User: Which surface of the target does this nanobody cover? The target is a cyclic nucleotide-binding protein from Chloroflexota.

Target: MTAQKKTAYISLQHVTKNFPLTSGVFTALDDVNIAFRSSEFTCVVGRSGSGKSTLMNMITGIDKPTAGKIVVAGNPIQDFTENERAHWRGKNLGIVFQFYQLIPVLSLLENVMLPMQLLGETDLPKIEQKALRLLAAVNLKDQAHQRPERVSGGQQQCAAIARALANDPPILIADEPTGNLGSDDAAMVLDIFVNLVKEGKTVIMVTHDNDLAKQADRIIHLSDGKVVGDSNHSHQKAAKKTRKTSHEK

Starting nanobody: QVQLVESGGGVVQPGRSLRLSCAASGFTSGPLAIGWYRQAPGKQRELVASIFTLASGTNYADSVKGRFTISRDNSKNTMYLQMNSLKPEDTAVYYCATAGLVYGRFINYWGQGTQVTVSS

Modelled complex:
């Protein structure tokens, strides 16, 4: 029996999410139990309609479960008011979406500054310096004053990642972050995620692409709102990575 | 429900002025950034002027600098575009654009547009 000191960093316990229909109920998540570890890159894989987006909404607190418990870094977020969840998200989560969602009237730099300003930081030179460092870390320092339409889709996603990191969140959550990118840009984004985990961040990616999942330390398979696979041991991840590297296609 | 309603478009002669208005409603925490875009027939939509609401900066396209002025009345939740010394090349549909933060997602909102025609 494992000692009790091992604690899940993000814990979903018996999580169910239902949506009303005209003639019944659609169950998007059905008794989902997942324990995510800190400082780990986890990929949740499933087809369209598997519940991936609903799962992401549970972890981020964008939506509430119908039943069950969600604990993130010791916080039972299902019990938060909407104001409490919004504040908690702004401080603790970086969120990356498939379609970047950069604000088109703002430069890349202004986009990256924005989350710090929303948390109430008023020292604009300090915010600007930090945003420039974040953009430099994704090779966008020279594009900092460009608007989103002047840079490539891959560059827009890198700027969105820099924005997601602005408040130094311990958790990064990504929804199909490479789904709109070519292969070179996708590889660059995934390398950023791997390096963030090496720096101590916890990264969760949802995707339908099984090949992208190979970059993760752990793979969870979701189908019809249920967990149907979970390679949740480091030795299994290490063995798969070793075999994969040794057998280059 | 966020709504943007543009007004003030019309047909004017070259050298004259127009003032566009954009009334915003339905924001729970107010707009984060506000701007005017325009789209001429057969051309891509382009940014004309913007305000970053969390700072005092304004930006203008080179083609309108010195002629157009963007401003905001926070008490009426309304943004304005004062367009002076209008030229035929300013003929376009003008769109108000803004952004909000909804559940950690940045959402971009657009108005339906107002026509500005500059012709003799």
């Amino acid at each position: 029996m494992t000692a009790q000191k091992k604690t899940a960093y993000i814990s979903l316990q018996h999580v169910t999410k239902n949506f009303p229909l005209t003639s019944g109920v659609f169950t998007a998540l059905d008794d989902v139990n997942i324990a995510f570890r800190s400082s780990e890159f986890t990929c949740v894989v499933g087809r369209s309609g598997s519940g991936k987006s609903t799962l992401m909404n549970m972890i981020t607190g964008i939506d509430k479960p119908t039943a069950g418990k969600i604990v993130v870094a010791g916080n039972p977020i299902q019990d938060f008011t909407e104001n409490e969840r919004a504040h908690w998200r702004g401080k603790n989560l970086g969120i990356v979406f498939q379609f970047y969602q950069l604000i088109p009237v703002l430069s890349l730099l202004e986009n990256v500054m924005l989350p710090m300003q929303l948390l109430g930081e008023t020292d604009l030179p300090k915010i600007e310096q930090k945003a420039l460092r974040l953009l430099a870390a994704v090779n966008l320092k020279d594009q900092a004053h460009q608007r989103p339409e002047r840079v490539s889709g891959g560059q827009q996603q890198c700027a969105a990642i820099a924005r997601a990191l602005a408040n130094d969140p311990p958790i990064l959550i990504a929804d199909e972050p490479t789904g709109n990118l070519g292969s070179d840009d996708a590889a660059m984004v995934l390398d950023i995620f791997v390096n963030l985990v090496k720096e101590g961040k916890t990264v969760i990616m949802v995707t339908h692409d099984n090949d992208l999942a190979k970059q993760a330390d752990r793979i969870i398979h979701l189908s019809d709102g249920k967990v149907v696979g979970d390679s949740n041991h480091s030795h299994q991840k290490a063995a798969k990575k070793t075999r994969k590297t040794s057998h280059e296609k | 429900q966020v709504q943007l309603v543009e007004s003030g478009g019309g047909v004017v002669q070259p050298g004259r002025s127009l003032r566009l208005s954009c009334a915003a409603s339905g924001f729970t925490s107010g707009p984060l950034a506000i701007g005017w875009y325009r789209q001429a027939p057969g051309k891509q939509r382009e940014l004309v002027a913007s305000i970053f609401t969390l700072a005092s900066g304004t930006n203008y396209a080179d083609s309108v600098k010195g002629r157009f002025t963007i401003s905001r009345d926070n008490s009426k939740n309304t943004m304005y575009l004062q367009m002076n010394s209008l030229k035929p090349e300013d003929t376009a549909v003008y769109y108000c654009a803004t952004a909000g933060l909804v559940y950690g997602r940045f959402i971009n909102y657009w108005g339906q547009g107002t026509q500005v025609t500059v012709s003799s």

Expert: It covers a largely hydrophobic target loop, from Gln101 to Leu106, and a neighbouring helix bearing Glu110, Leu114 and Gln117. Numbering is sequential along each chain, with no antibody scheme. Every structure and outcome here is a computed prediction, not a measurement.

User: With the start as the reference, does the L54N mutant lose affinity?

Expert: Yes, predicted affinity is lost. In CDR2, Leu54 rests against target Gln117 and hydrogen-bonds to it through the backbone. The mutant has no reliable pose. Asparagine could still offer that backbone bond, so the nonpolar side chain is probably what is missed.

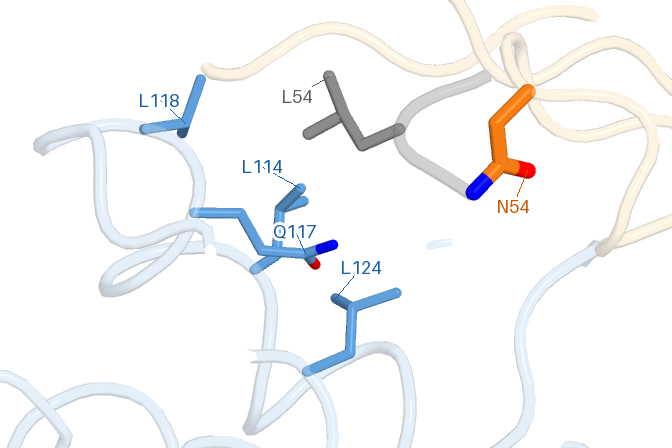
L54N overlaid on the reference pose near target Gln117 and Leu118, with the old side chain gray, the new one orange and target residues blue. Only one of the repeated predictions is pictured each time, with dashes for its possible hydrogen bonds; some don't hold up in repeat predictions, and the text doesn't count them.

User: Is G104R bad news for binding?

Expert: Yes, it is predicted to be bad news. Gly104 in CDR3 only grazes target Arg89 and Phe97, and the mutant cannot be placed with confidence. Arginine may be too bulky here, or be repelled by that target arginine.

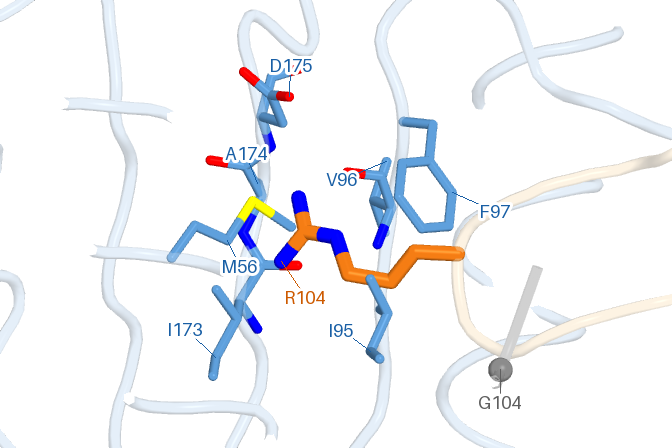
G104R overlaid on the reference pose, near target Ile95 and Phe97.

User: Is the L54S mutant stronger or weaker than the reference?

Expert: Weaker, by prediction. No dependable pose shows what replaces leucine's contact with target Gln117. Both polar substitutes fall short, suggesting a preference for hydrophobic bulk.

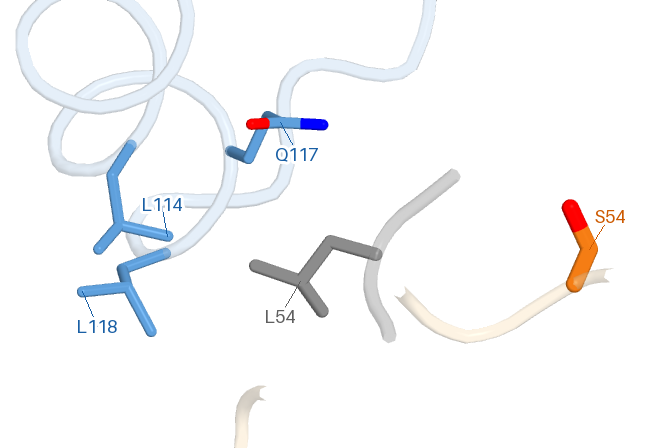
L54S overlaid on the reference pose, near target Leu114, Gln117 and Leu118.

User: Does A99V improve recognition of the target?

Expert: No, predicted recognition worsens. Ala99 in CDR3 sits against target Ile103. The mutant's placement is uncertain, but valine's extra methyl groups may crowd a close fit.

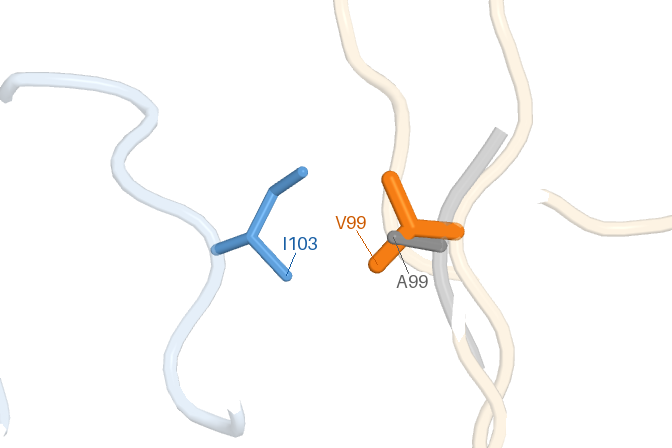
A99V beside target Ile103.

User: Does the F106Y mutant lose affinity?

Expert: No, it gains predicted affinity and becomes the reference. Phe106 in CDR3 contacts target Ile103, Leu114, Leu118 and Arg163. Tyrosine keeps all but Leu118, while binder Leu32 gains contact with target Ile103. The hydroxyl may suit the partly polar surroundings, although no new hydrogen bond appears.

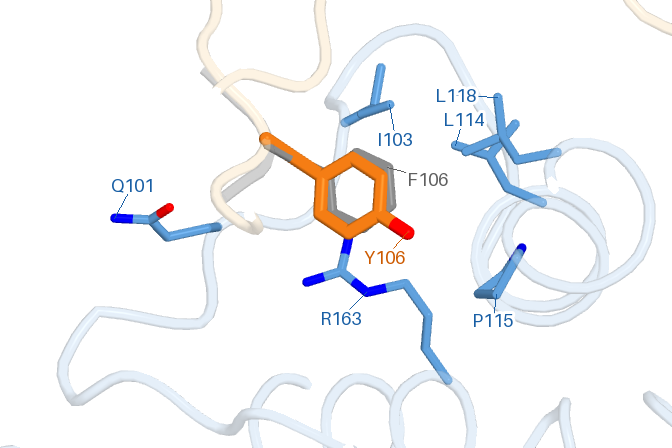
F106Y among target Ile103, Leu114, Leu118 and Arg163.

User: Is F52W bad news for binding?

Expert: Yes, very bad news in the prediction. Phe52 in CDR2 lies against target Leu106, Glu110, Leu114 and Gln117. Tryptophan yields no trustworthy pose, perhaps because its double ring cannot fit between the target's loop and helix.

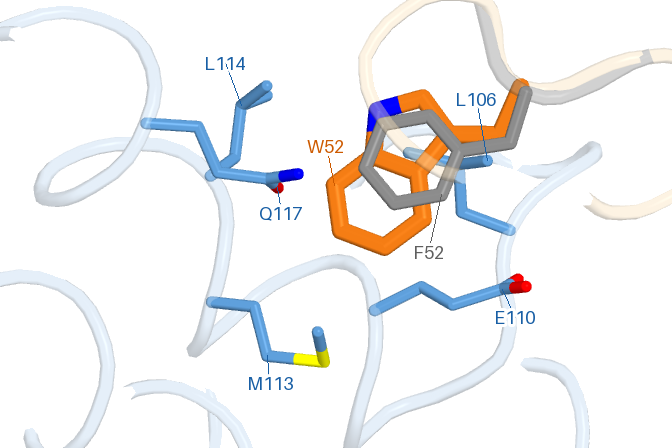
F52W overlaid on the reference pose, near target Leu106, Glu110 and Leu114.

User: Is the Y106Q mutant stronger or weaker than the reference?

Expert: Much weaker, as modelled. Tyrosine meets target Ile103, Leu114 and Arg163, whereas glutamine leaves the pose unresolved. Polarity without the ring's broad surface seems insufficient.

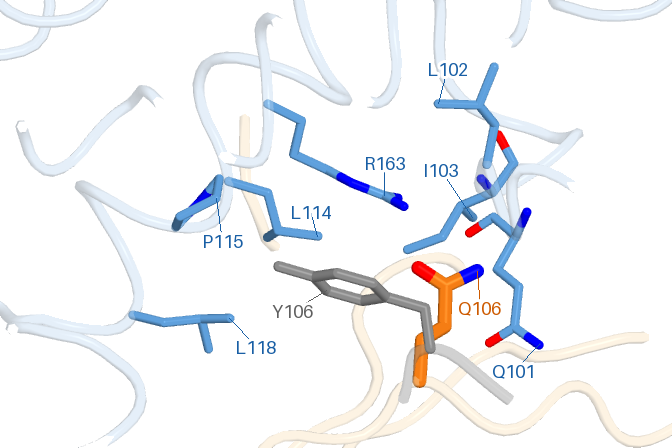
Y106Q overlaid on the reference pose, near target Ile103, Leu114 and Arg163.

User: Does Y106T improve recognition?

Expert: No, predicted recognition worsens sharply, and no clear pose emerges. Threonine is probably too short to span target Ile103, Leu114 and Arg163 as either aromatic ring does.

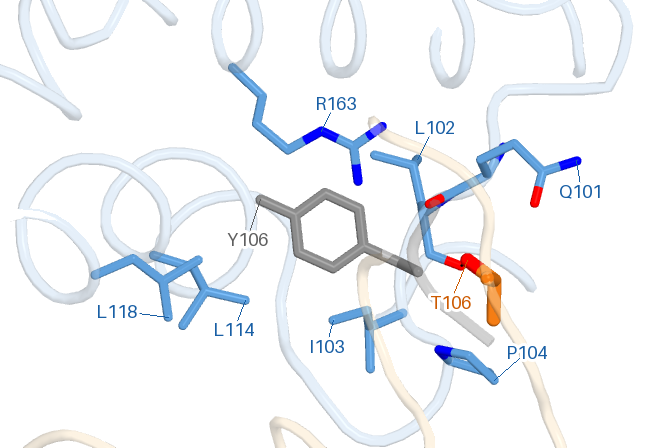
Y106T near target Ile103, Leu114 and Arg163.

User: Does the F52H mutant lose affinity?

Expert: Yes, the predicted loss is large, and the mutant's contacts are uncertain. Histidine may retain a ring's bulk while matching target Leu106 and Leu114 less well than phenylalanine.

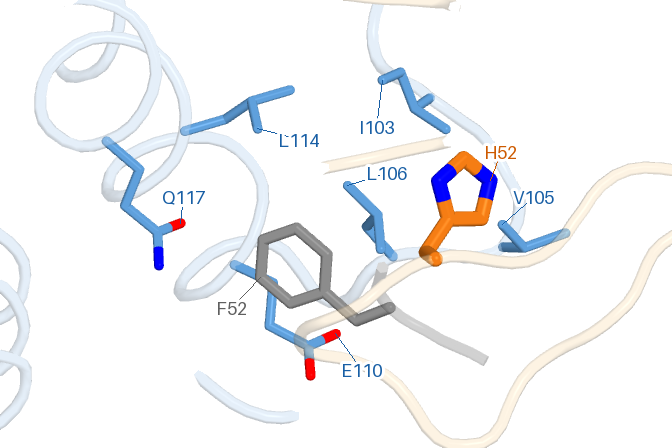
F52H near target Leu106, Glu110 and Leu114.

User: Is A33I bad news for binding?

Expert: Yes, it is expected to be very bad news. Ala33 in CDR1 touches target Leu106. Isoleucine gives no convincing complex, suggesting room for little more than a methyl group.

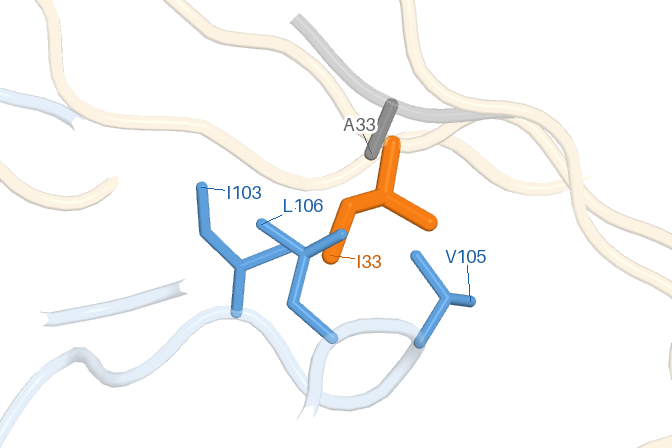
A33I overlaid on the reference pose, near target Ile103, Val105 and Leu106.

User: Is the G100E mutant stronger or weaker than the reference?

Expert: Stronger, by prediction, so the reference now carries G100E/F106Y. Neither glycine nor glutamate at this CDR3 position makes lasting contact with the target, but binder framework residues Tyr37 and Trp110 both gain packing against target Pro104. The effect may be indirect, through the shape of CDR3.

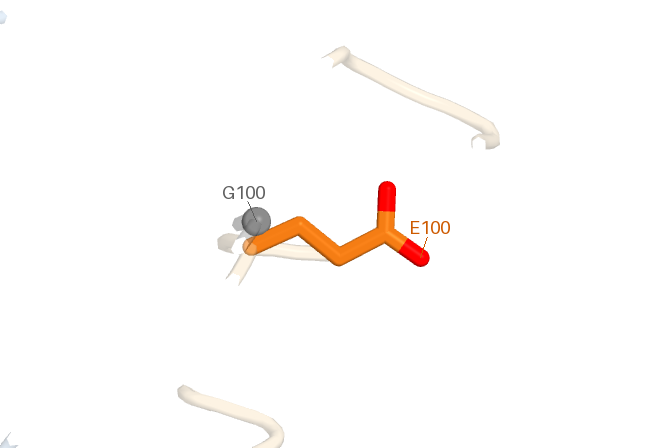
G100E, with no target residue close enough to be drawn.

User: Does S50E improve recognition?

Expert: No, computed recognition is far worse. Ser50 in CDR2 just brushes target Val105, and the mutant has no settled pose. Glutamate may push a charge against this nonpolar surface.

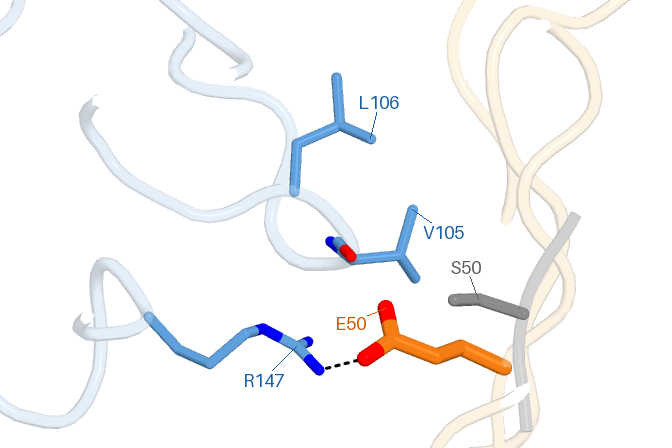
S50E near target Val105, Leu106 and Arg147.

User: Does the Y103D mutant lose affinity?

Expert: No, predicted affinity is roughly preserved, and the reference stays unchanged. Tyr103 in CDR3 leans on target Ile62. Aspartate keeps that contact and forms a salt bridge with target Arg89, but lies near the negatively charged target Glu82. Meanwhile, target Gln101 gains a hydrogen bond with binder Asn108 and loses contact with binder Arg105. These gains and costs plausibly cancel.

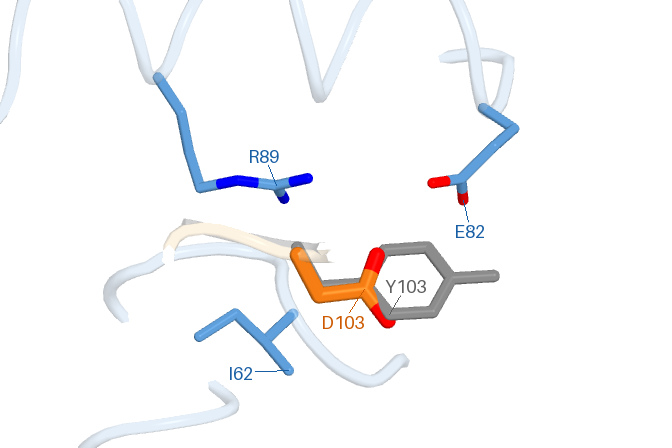
Y103D near target Ile62, Glu82 and Arg89.

User: Is G35F bad news for binding?

Expert: Yes, modelled binding suffers badly. Gly35 in CDR1 makes only glancing contact with target Val105. The mutant cannot be reliably positioned, and its ring probably takes space that the target loop needs.

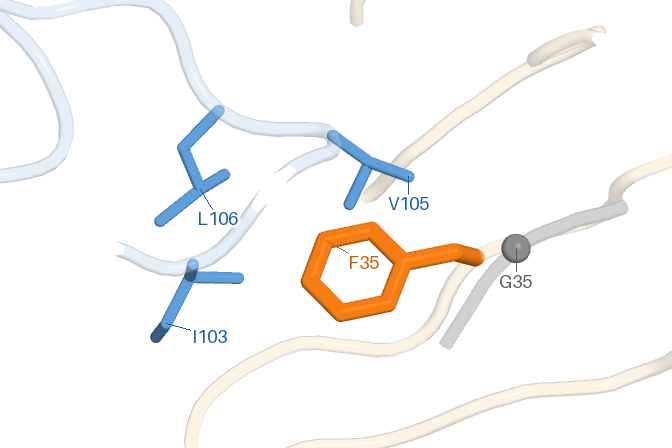
G35F near target Ile103, Val105 and Leu106.

User: Is the S50I mutant stronger or weaker than the reference?

Expert: Far weaker in the prediction, with no secure pose. Isoleucine might seem a better partner than serine for target Val105, but both it and glutamate fare poorly, pointing to size as the likely limit.

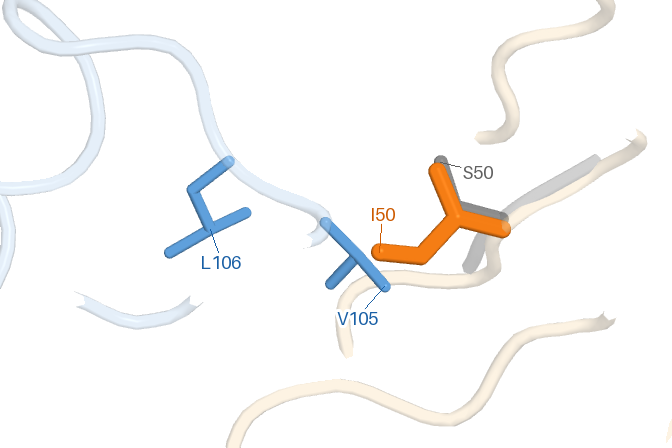
S50I overlaid on the reference pose, near target Val105 and Leu106.

User: Does F52N improve recognition?

Expert: Yes, predicted recognition improves greatly, and this mutant becomes the reference. Before the edit, binder Phe52 contacts target Leu106 and Glu110. Asparagine keeps the leucine contact and hydrogen-bonds to the glutamate. That apparently outweighs the packing lost by binder Tyr37 and Trp110 on target Pro104, and by binder Leu54 on target Leu114. Histidine and tryptophan can also donate hydrogen bonds, so the compact amide's geometry probably matters.

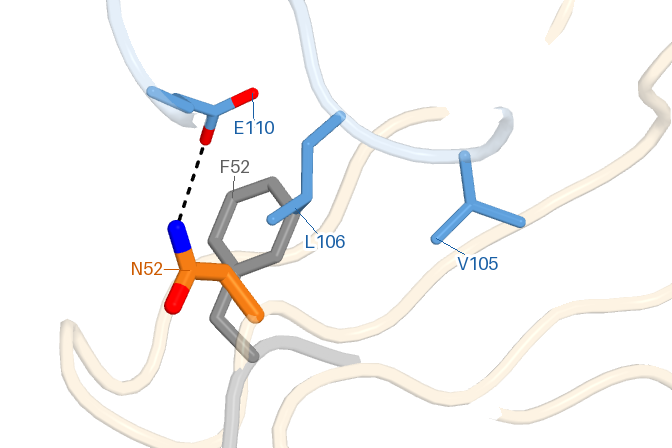
F52N near target Val105, Leu106 and Glu110.

User: Which design ranks best overall?

Expert: The F52N/G100E/F106Y mutant, which is predicted to bind far better than the start and has a confidently modelled interface.

Final nanobody: QVQLVESGGGVVQPGRSLRLSCAASGFTSGPLAIGWYRQAPGKQRELVASINTLASGTNYADSVKGRFTISRDNSKNTMYLQMNSLKPEDTAVYYCATAELVYGRYINYWGQGTQVTVSS

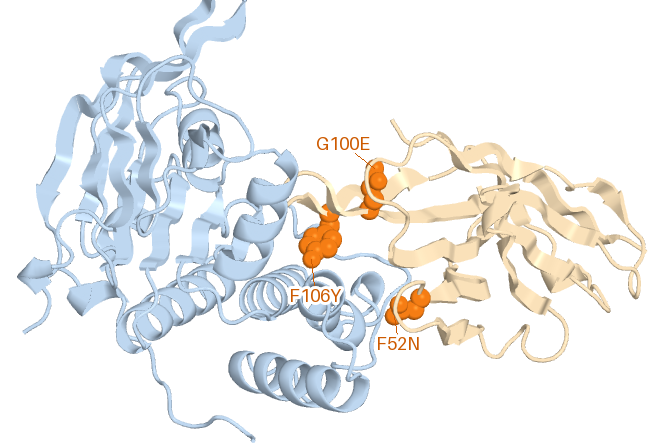
The whole final complex, with the target pale blue, the binder pale orange and side chains that differ from the start as orange spheres.

User: What does this target want from a binder?

Expert: The predictions favor a close fit around the target's hydrophobic loop. Binder Tyr37 and Asn108 hydrogen-bond to its backbone, while binder Leu32, Leu47 and Arg105 add packing. They also favor an aromatic ring at binder position 106, preferably tyrosine, against target Ile103 and Arg163; asparagine at binder position 52, bonding to target Glu110; and leucine at binder position 54, against target Gln117 and Leu118. Binder Glu100 seems to help indirectly, and binder position 103 accepts tyrosine or aspartate.

On the binder, the predictions argue against enlarging Ala33, Gly35, Ser50, Ala99 or Gly104, placing small polar residues at 54, putting rings at 52, or removing the ring at 106.